The target is an AcrR family transcriptional regulator from Actinomycetes.

Target sequence: MTTRGRRSGGGDTRTEILDVARGCFAAKGYDGTSVRGIAREAGVDPALVHHYFDGKSGLFAEVIGVPAGIEGQIAAAVAGPPEGAGERIVRTFLRVWDSPEGRARFQAMVGAVASHEEAAHLLRDFVSRSVLTSLAHIFGDDDVLPELTVAAVGAQLVGMGLLRYVVEVPPMVEADPEEIVAVLAPPIQRLLVP

Starting nanobody (VHH), numbered sequentially along the chain: QVQLVESGGGLVQPGGSLRLSCAASGFSISKSVMNWYRQVPGQGLEWVTSINLDGKTEYADSVKGRFTVSRDNPKSTVSLQMNSLKPEDTGVYYCMAIDIGDGIKKHWGQGTQVTVSS

Predicted structure:
Amino acid sequence: MTTRGRRSGGGDTRTEILDVARGCFAAKGYDGTSVRGIAREAGVDPALVHHYFDGKSGLFAEVIGVPAGIEGQIAAAVAGPPEGAGERIVRTFLRVWDSPEGRARFQAMVGAVASHEEAAHLLRDFVSRSVLTSLAHIFGDDDVLPELTVAAVGAQLVGMGLLRYVVEVPPMVEADPEEIVAVLAPPIQRLLVP
Amino acid sequence: QVQLVESGGGLVQPGGSLRLSCAASGFSISKSVMNWYRQVPGQGLEWVTSINLDGKTEYADSVKGRFTVSRDNPKSTVSLQMNSLKPEDTGVYYCMAIDIGDGIKKHWGQGTQVTVSS
Repeated sequence: MTTRGRRSGGGDTRTEILDVARGCFAAKGYDGTSVRGIAREAGVDPALVHHYFDGKSGLFAEVIGVPAGIEGQIAAAVAGPPEGAGERIVRTFLRVWDSPEGRARFQAMVGAVASHEEAAHLLRDFVSRSVLTSLAHIFGDDDVLPELTVAAVGAQLVGMGLLRYVVEVPPMVEADPEEIVAVLAPPIQRLLVP
Repeated sequence: QVQLVESGGGLVQPGGSLRLSCAASGFSISKSVMNWYRQVPGQGLEWVTSINLDGKTEYADSVKGRFTVSRDNPKSTVSLQMNSLKPEDTGVYYCMAIDIGDGIKKHWGQGTQVTVSS
């Protein structure tokens, strides 16, 4: 019996579940891992895993260093009028990453994927499953946007994040968030709603 | 099986009111951004309103101040209160969910007709 199985709730239990999940995802990949399997290995009830995390995809997002609830923020950004999609997407990216905590998470994610092939594979699986395919269908409806087009949107956002949070290039660091939206939203809008 | 069923449509005079309902089954609306769209005669689908997971709402300029979206997660329903209706609001109203329960998936309802005519 592990000490993990004797506790309910709290930050220590959440961290223990996350550590187990990281090992499971690394060993078996996303498709080979289940919430029930993670719960068994962590010595907890599956309901407790669901208490702390938004299902398997939310747990996986936490493992690769993205904030909890990122899929809900993506869903909110892509909902609404096509005309404003570019603005909402840039604002959502900044909302997620442009705090001291978000900047630290972005830096850690970049470092992990640069140093570890498994982290890069896990991030690729997340991006492909939750972002590329979904957005291609959401914006393309019956005419599905090319996934390269959606990936190009991601490239611009990640590139902005690298320059603002990692490399810290003065124009990018010194810009107010709304200045960044004004510059990046039009090209992103053009890619998503041609 | 996933299903969205709209109801509450009908014929109403200009200036009148209607309340649409969207009943969801087969997924959790608590993990979904819920949306209303409309198909206006002779035009494509037009976004009307969204309500996200935390209850924040957004509205098209054409309906802002006249329409109110709400959600009742325990009852798995989303409602659209439409006041001060205009002939331009005539169309088929669709409920749409962006469900994040496992991945991000889009679900459409079948639609309900709203006709605003004197």

Structures and outcomes alike come from computational prediction, and none is measured in an assay.

## Round 1: position 104

Introducing lysine in place of Ile104 into the binder sharply decreases its predicted affinity for the target. This CDR3 isoleucine rests against target Glu71, Ile74, Ser134 and Ile138, and makes a backbone hydrogen bond to Ser134. With lysine, the binder cannot be placed reliably. A charged tip probably suits the two target isoleucines poorly, even with a glutamate nearby. The starting design stays.

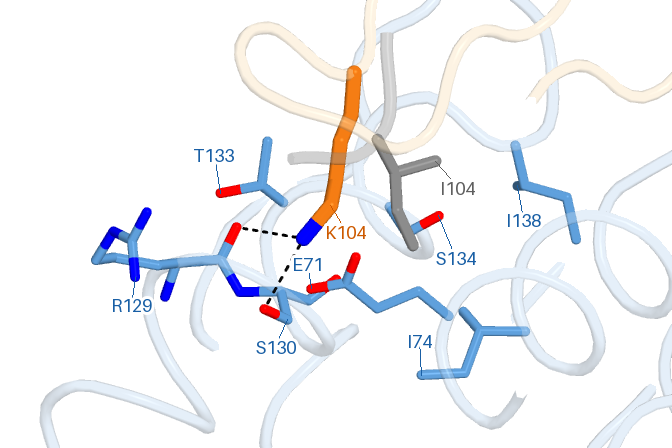
Lysine in place of binder Ile104, near target Glu71, Ile74, Ser134 and Ile138, with the old side chain gray, the new one orange and target residues blue. These views use one predicted model apiece and draw its polar contacts as dashes; the text follows the consensus of the predictions, so the two can differ.

## Round 2: position 50

With glutamine in place of Ser50, the binder is predicted to bind far more weakly. The small CDR2 serine only grazes target Ala79 and Gly80, and the variant has no dependable binding position. There may be too little room beside this target loop for a longer side chain. Ser50 stays.

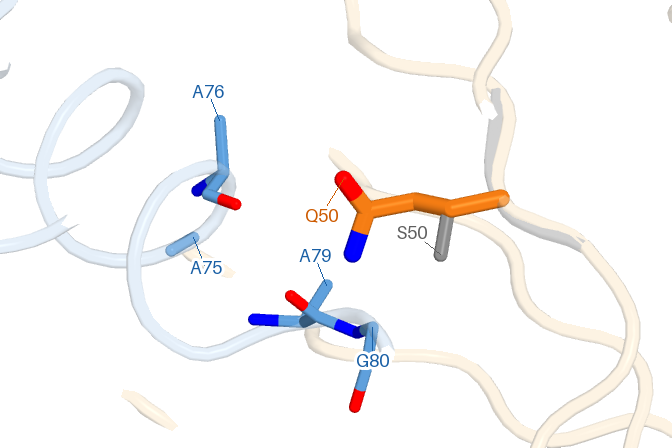
Glutamine in place of binder Ser50, laid onto the earlier pose beside target Ala79 and Gly80.

## Round 3: positions 50, 103 and 104

What tyrosine in place of Ser50, glutamine in place of Gly103 and asparagine in place of Ile104 do to predicted binding is weaken it greatly. Binder Gly103, in CDR3, has no stable contact to lose. The new complex is too uncertain to read. Crowding at 50 and loss of hydrophobic surface at 104 are both plausible, but cannot be separated. None is kept.

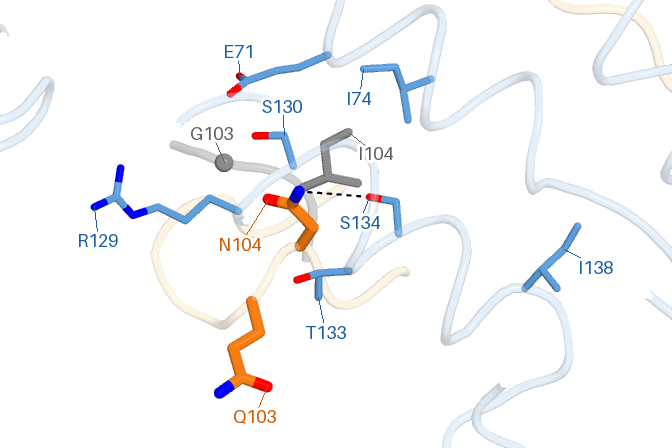
Asparagine in place of binder Ile104 and glutamine in place of Gly103, near target Ile74, Thr133, Ser134 and Ile138.

## Round 4: position 58

In terms of predicted binding, arginine in place of Glu58 is an improvement over the best design so far. The CDR2 glutamate makes no lasting contact, whereas arginine hydrogen-bonds to the backbone of target Ala76 and Ala79. Elsewhere, binder Lys31 gains a salt bridge with target Asp54.

Arginine can donate hydrogen bonds to backbone carbonyls, which a charged glutamate cannot, so it offers a polar grip on a stretch of alanines. That appears to outweigh the like charge of nearby target Arg88. Arg58 is carried forward.

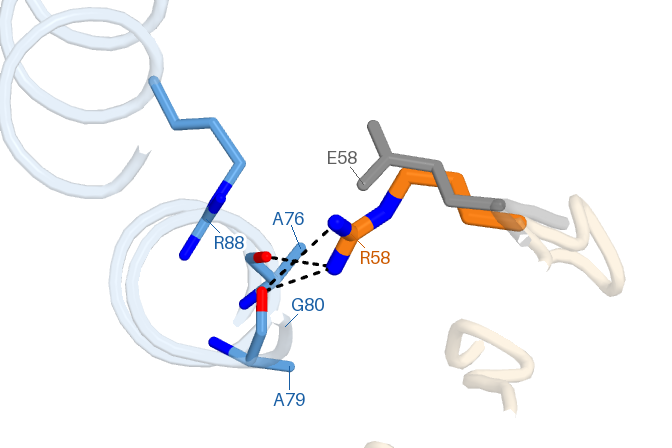
Arginine in place of binder Glu58, with target Ala76, Ala79, Gly80 and Arg88.

## Round 5: position 103

Introducing histidine in place of Gly103 greatly lowers the binder's computed affinity. In the best design so far, this glycine just brushes target Glu71. The variant gives no trustworthy arrangement, so contacts do not explain the loss. Glycine permits backbone shapes that other residues resist, which may matter in this version of CDR3. Histidine is not adopted.

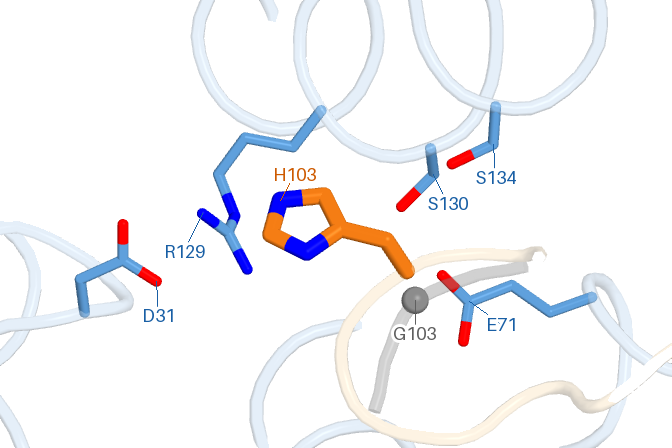
Histidine in place of binder Gly103, near target Glu71, Arg129, Ser130 and Ser134.

## Round 6: position 104

With phenylalanine in place of Ile104, the binder is expected to bind much more weakly. Isoleucine lies against target Glu71, Ile74 and Ser134, with its backbone hydrogen bond to Ser134, while the variant's placement is uncertain. Both side chains are hydrophobic, so the difficulty may be fitting a flat ring where this loop holds a branched chain. The design is unchanged.

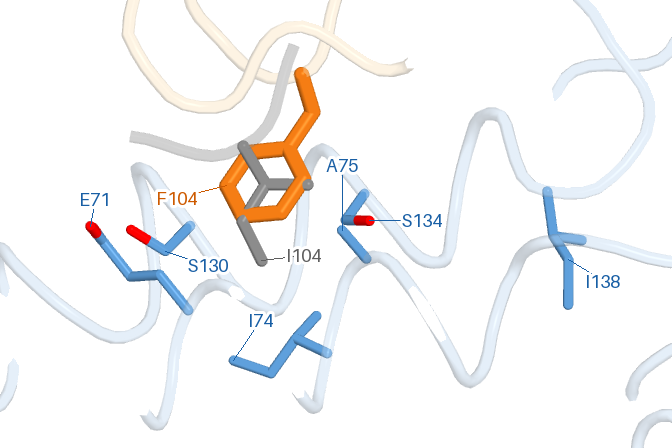
Phenylalanine in place of binder Ile104, near target Ile74, Ala75, Ser134 and Ile138.

## Round 7: position 56

What glutamate in place of Lys56 does to modelled binding is leave it about as it is. Neither residue at this CDR2 position keeps in contact with the target, which probably explains why even a charge reversal matters so little. Lys56 stays.

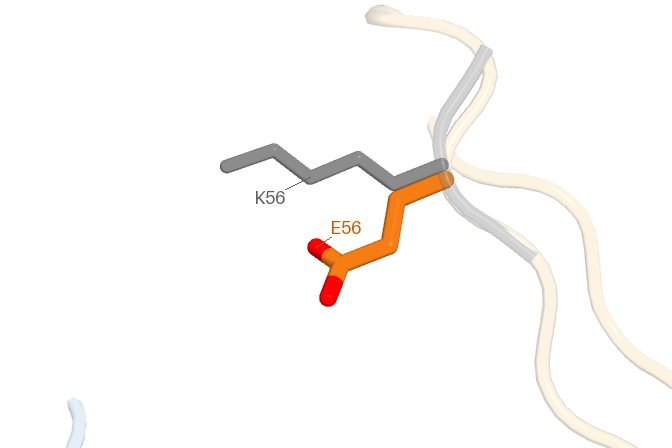
Glutamate in place of binder Lys56, with no target residue close enough to draw.

## Round 8: positions 99, 103 and 104

In terms of predicted binding, combining glutamate in place of Asp99, histidine in place of Gly103 and phenylalanine in place of Ile104 improves on the best design so far. Binder His103 now lies against target Thr133 and Ser134. Binder Phe104 meets target Ile74, Ala75, Ser134 and Ile138, keeping the backbone hydrogen bond. Position 99 has no persistent contact before or after.

Other contacts shift too. Binder Ile98 trades target Ala75 for Ile138, binder Ile100 trades target Gly72 for Ala75, and binder Asn52 reaches target Ala76. Since the histidine and phenylalanine each fare badly alone, the loop probably settles differently with the replacements combined. The part played by Glu99 is unresolved. All three are carried forward.

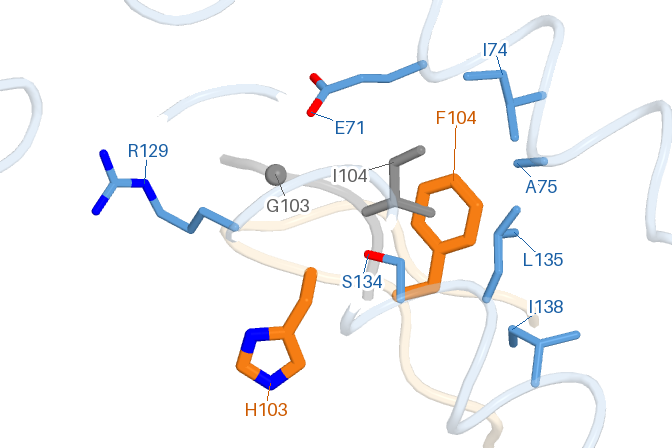
Phenylalanine in place of binder Ile104 and histidine in place of Gly103, with target Ile74, Ala75, Ser134 and Ile138.

## Round 9: position 52

Introducing phenylalanine in place of Asn52 steeply reduces the binder's predicted affinity. The CDR2 asparagine sits against target Ala76, and no convincing complex emerges with the ring. Although phenylalanine suits alanine chemically, it may be too large this close to the target helix. The replacement is dropped.

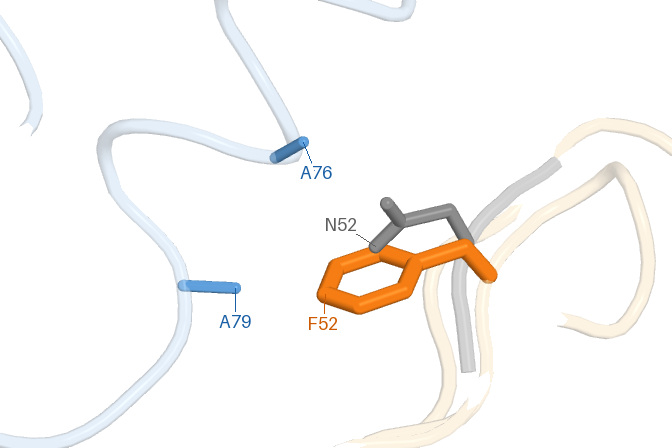
Phenylalanine in place of binder Asn52, beside target Ala76 and Ala79.

## Round 10: position 104

With serine in place of Phe104, the binder is predicted to bind far more weakly. The ring spans target Ile74, Ala75, Ser134 and Ile138, and without it the binding position is unresolved. Serine could in principle make the same backbone hydrogen bond, so the loss probably reflects missing nonpolar bulk. Phe104 stays.

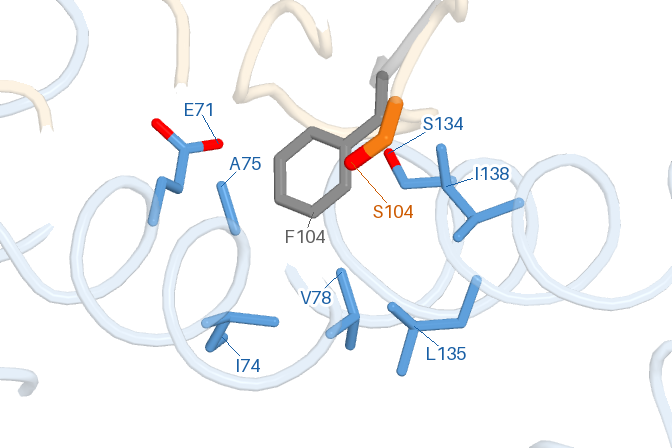
Serine in place of binder Phe104, laid onto the earlier pose near target Ile74, Ala75, Ser134 and Ile138.

## Round 11: positions 35, 102 and 104

What arginine in place of Asn35, tyrosine in place of Asp102 and arginine in place of Phe104 do to computed binding is weaken it severely. Beforehand, CDR1 Asn35 skims target Ala79 and Gly80, and CDR3 Asp102 sits near the like charge of target Asp31. The variant cannot be positioned with confidence. Any relief of that repulsion may be outweighed by crowding at 35 or by charge on the hydrophobic patch at 104. All three are discarded.

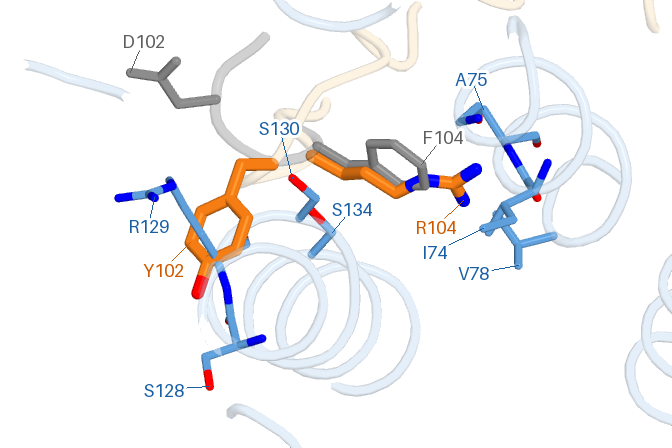
Arginine in place of binder Phe104 and tyrosine in place of Asp102, laid onto the earlier pose near target Ile74, Arg129 and Ser134.

## Round 12: positions 58, 103 and 104

In terms of predicted binding, glutamate in place of Arg58, glycine in place of His103 and isoleucine in place of Phe104 together are a step backward from the best design so far. Binder position 58 loses its hydrogen bonds, and glycine only grazes target Arg129, Ser130 and Ser134. Isoleucine still meets target Ile74 and Ile138 but misses Ala75, and the surrounding shifts of round 8 reverse.

This variant is the starting design plus Glu99, so that glutamate alone does not reproduce the accumulated gains. The three reversions are dropped.

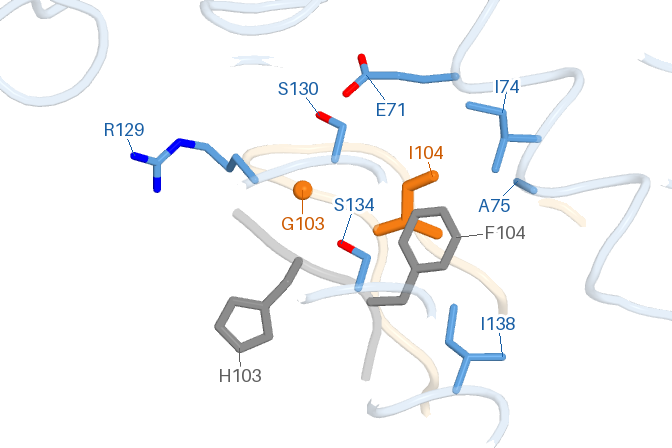
Isoleucine in place of binder Phe104 and glycine in place of His103, with target Glu71, Ile74, Ser134 and Ile138.

## Round 13: positions 52, 102 and 103

Introducing tyrosine in place of Asn52, glutamate in place of Asp102 and phenylalanine in place of His103 greatly decreases the binder's expected affinity. No reliable contacts can be read. Tyrosine may crowd target Ala76, as suspected of the ring in round 9. Glutamate keeps the negative charge near target Asp31, and phenylalanine lacks histidine's polar nitrogens beside target Thr133 and Ser134. The cause is not isolated, and none is kept.

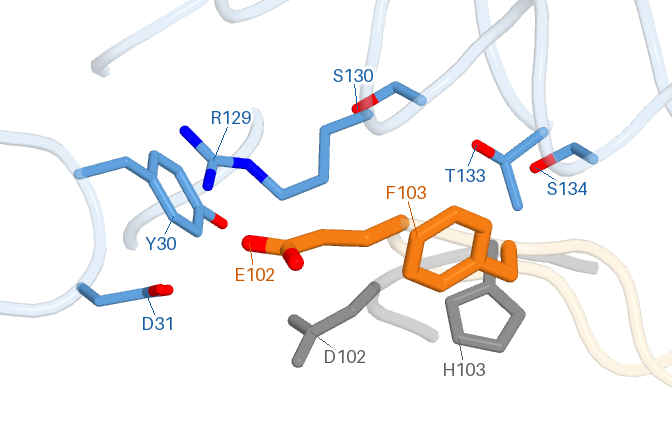
Phenylalanine in place of binder His103 and glutamate in place of Asp102, laid onto the earlier pose near target Asp31, Thr133 and Ser134.

## Round 14: position 52

With alanine in place of Asn52, the binder is predicted to bind more strongly. Contact with target Ala76 actually becomes lighter, so added packing here does not explain the gain. A small side chain may let the surfaces settle together, or avoid the cost of partly burying an amide. The poor result with phenylalanine also fits a tight space. Ala52 is carried forward.

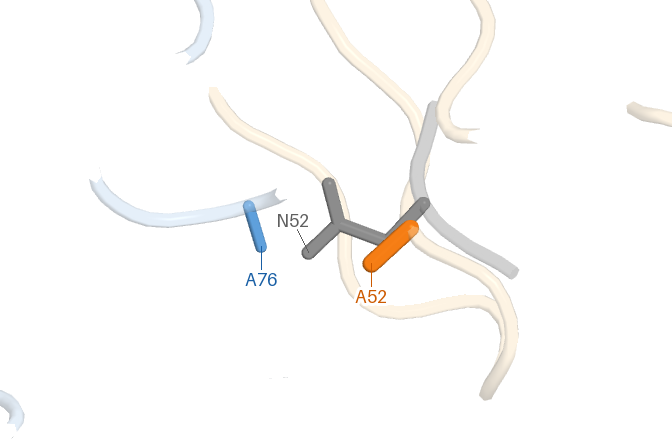
Alanine in place of binder Asn52, beside target Ala76.

## Round 15: positions 52, 103 and 104

What lysine in place of Ala52, glycine in place of His103 and leucine in place of Phe104 do to predicted binding is weaken it sharply. In the best design so far, binder Phe104 reaches target Glu71 as well as Ile74, Ala75, Ser134 and Ile138. The variant finds no dependable placement. Lysine may crowd target Ala76 while the smaller CDR3 residues cover less surface, but their shares of the loss are unknown. None is adopted.

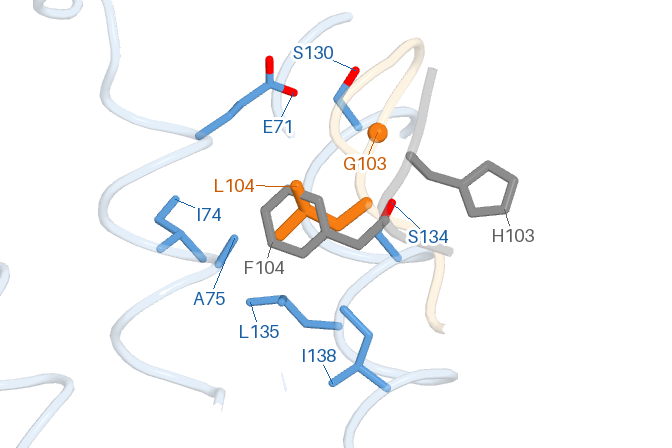
Leucine in place of binder Phe104 and glycine in place of His103, near target Ile74, Ala75, Ser134 and Ile138.

## Round 16: position 103

In terms of modelled binding, glycine in place of His103 is a large step backward from the best design so far. Histidine's close fit against target Thr133 and Ser134 gives way to glancing contact with Arg129 and Ser134. This isolates the value of His103 and reverses the preference seen in round 5, suggesting that histidine helps only when the surrounding loop positions it. His103 stays.

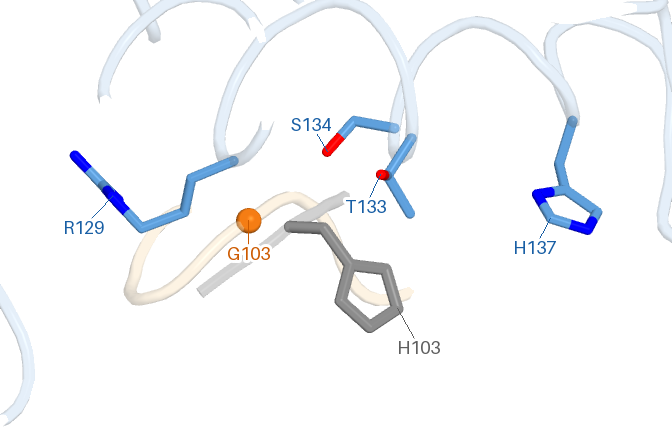
Glycine in place of binder His103, with target Arg129, Thr133, Ser134 and His137.

## Round 17: positions 53, 100 and 102

Introducing phenylalanine in place of Leu53, leucine in place of Ile100 and glutamate in place of Asp102 greatly lowers the binder's predicted affinity. CDR2 position 53 rests on target Gly72 either way. In CDR3, leucine keeps target Glu71 but loses Ala75, while glutamate brushes target Ser130 as well as Arg129. Isoleucine's branching may fit the helix better, but these modest changes do not account well for so large a loss. All three are dropped.

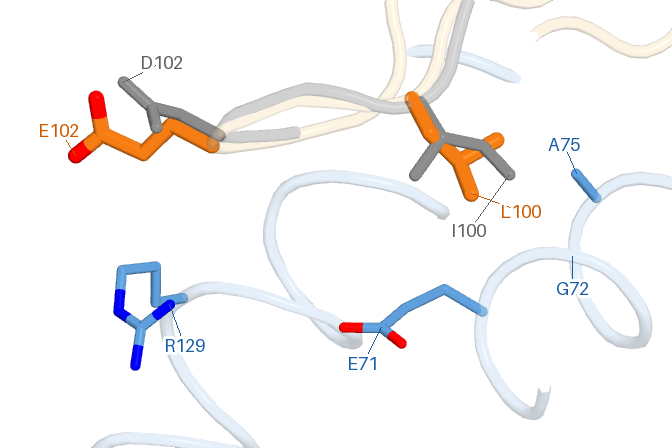
Leucine in place of binder Ile100 and glutamate in place of Asp102, with target Glu71, Gly72, Ala75 and Arg129.

## Round 18: position 104

With isoleucine in place of Phe104, the binder is expected to bind far more weakly. The ring bridges the target helices bearing Ile74 and Ile138, and replacing it leaves the complex poorly defined. Isoleucine is accommodated beside binder Gly103 earlier, but fares badly beside His103 both here and in round 5. The two positions therefore appear coupled. Phe104 stays.

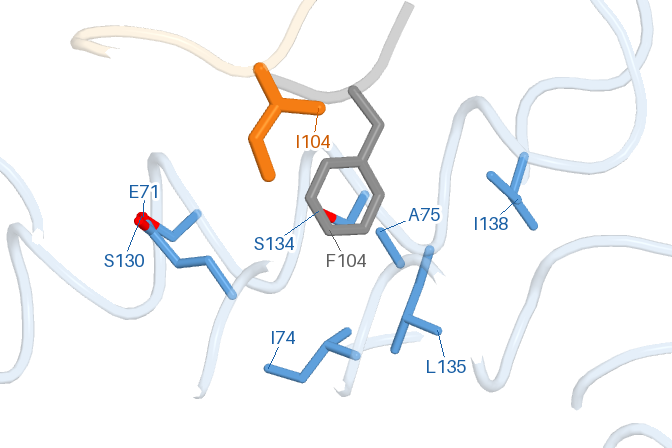
Isoleucine in place of binder Phe104, near target Glu71, Ile74, Ala75, Ser134 and Ile138.

## Final design

The best design overall comes from round 14 and differs from the start by Ala52, Arg58, Glu99, His103 and Phe104. Its predicted binding is far better than the starting design's, with moderate confidence in the modelled interface.

Final sequence: QVQLVESGGGLVQPGGSLRLSCAASGFSISKSVMNWYRQVPGQGLEWVTSIALDGKTRYADSVKGRFTVSRDNPKSTVSLQMNSLKPEDTGVYYCMAIEIGDHFKKHWGQGTQVTVSS

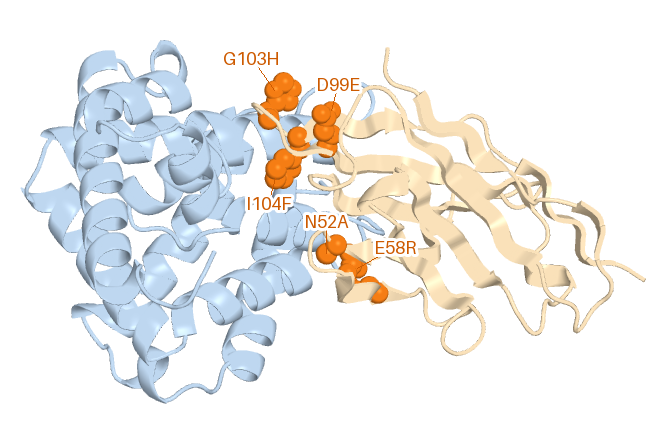
The final complex, with the target pale blue, the binder pale orange and side chains that differ from the start as orange spheres.

## What the predictions favor

The predictions favor hydrophobic CDR3 side chains across the target surface formed by Ile74, Ala75, Ala79 and Ile138. Binder Ile98, Ile100 and Phe104 supply them, while His103 lies against target Thr133 and Ser134. His103 and Phe104 are favored as a pair, tested together only alongside Glu99. In CDR2, the preference is for a small residue at 52 and a long hydrogen-bond donor, arginine, at 58.

Several unvaried binder residues complete the modelled interface. Val33 meets target Ala75 and Ala76, Trp47 covers target Gly80 and Pro81, and Tyr37 hydrogen-bonds to the backbone of target Gly80. Binder Lys31 and Lys106 form salt bridges with target Asp54 and Asp141, respectively.

In the binder, the predictions disfavor charged or small polar residues at 104, added bulk at 50 or 52, and changing either member of the 103–104 pair on its own.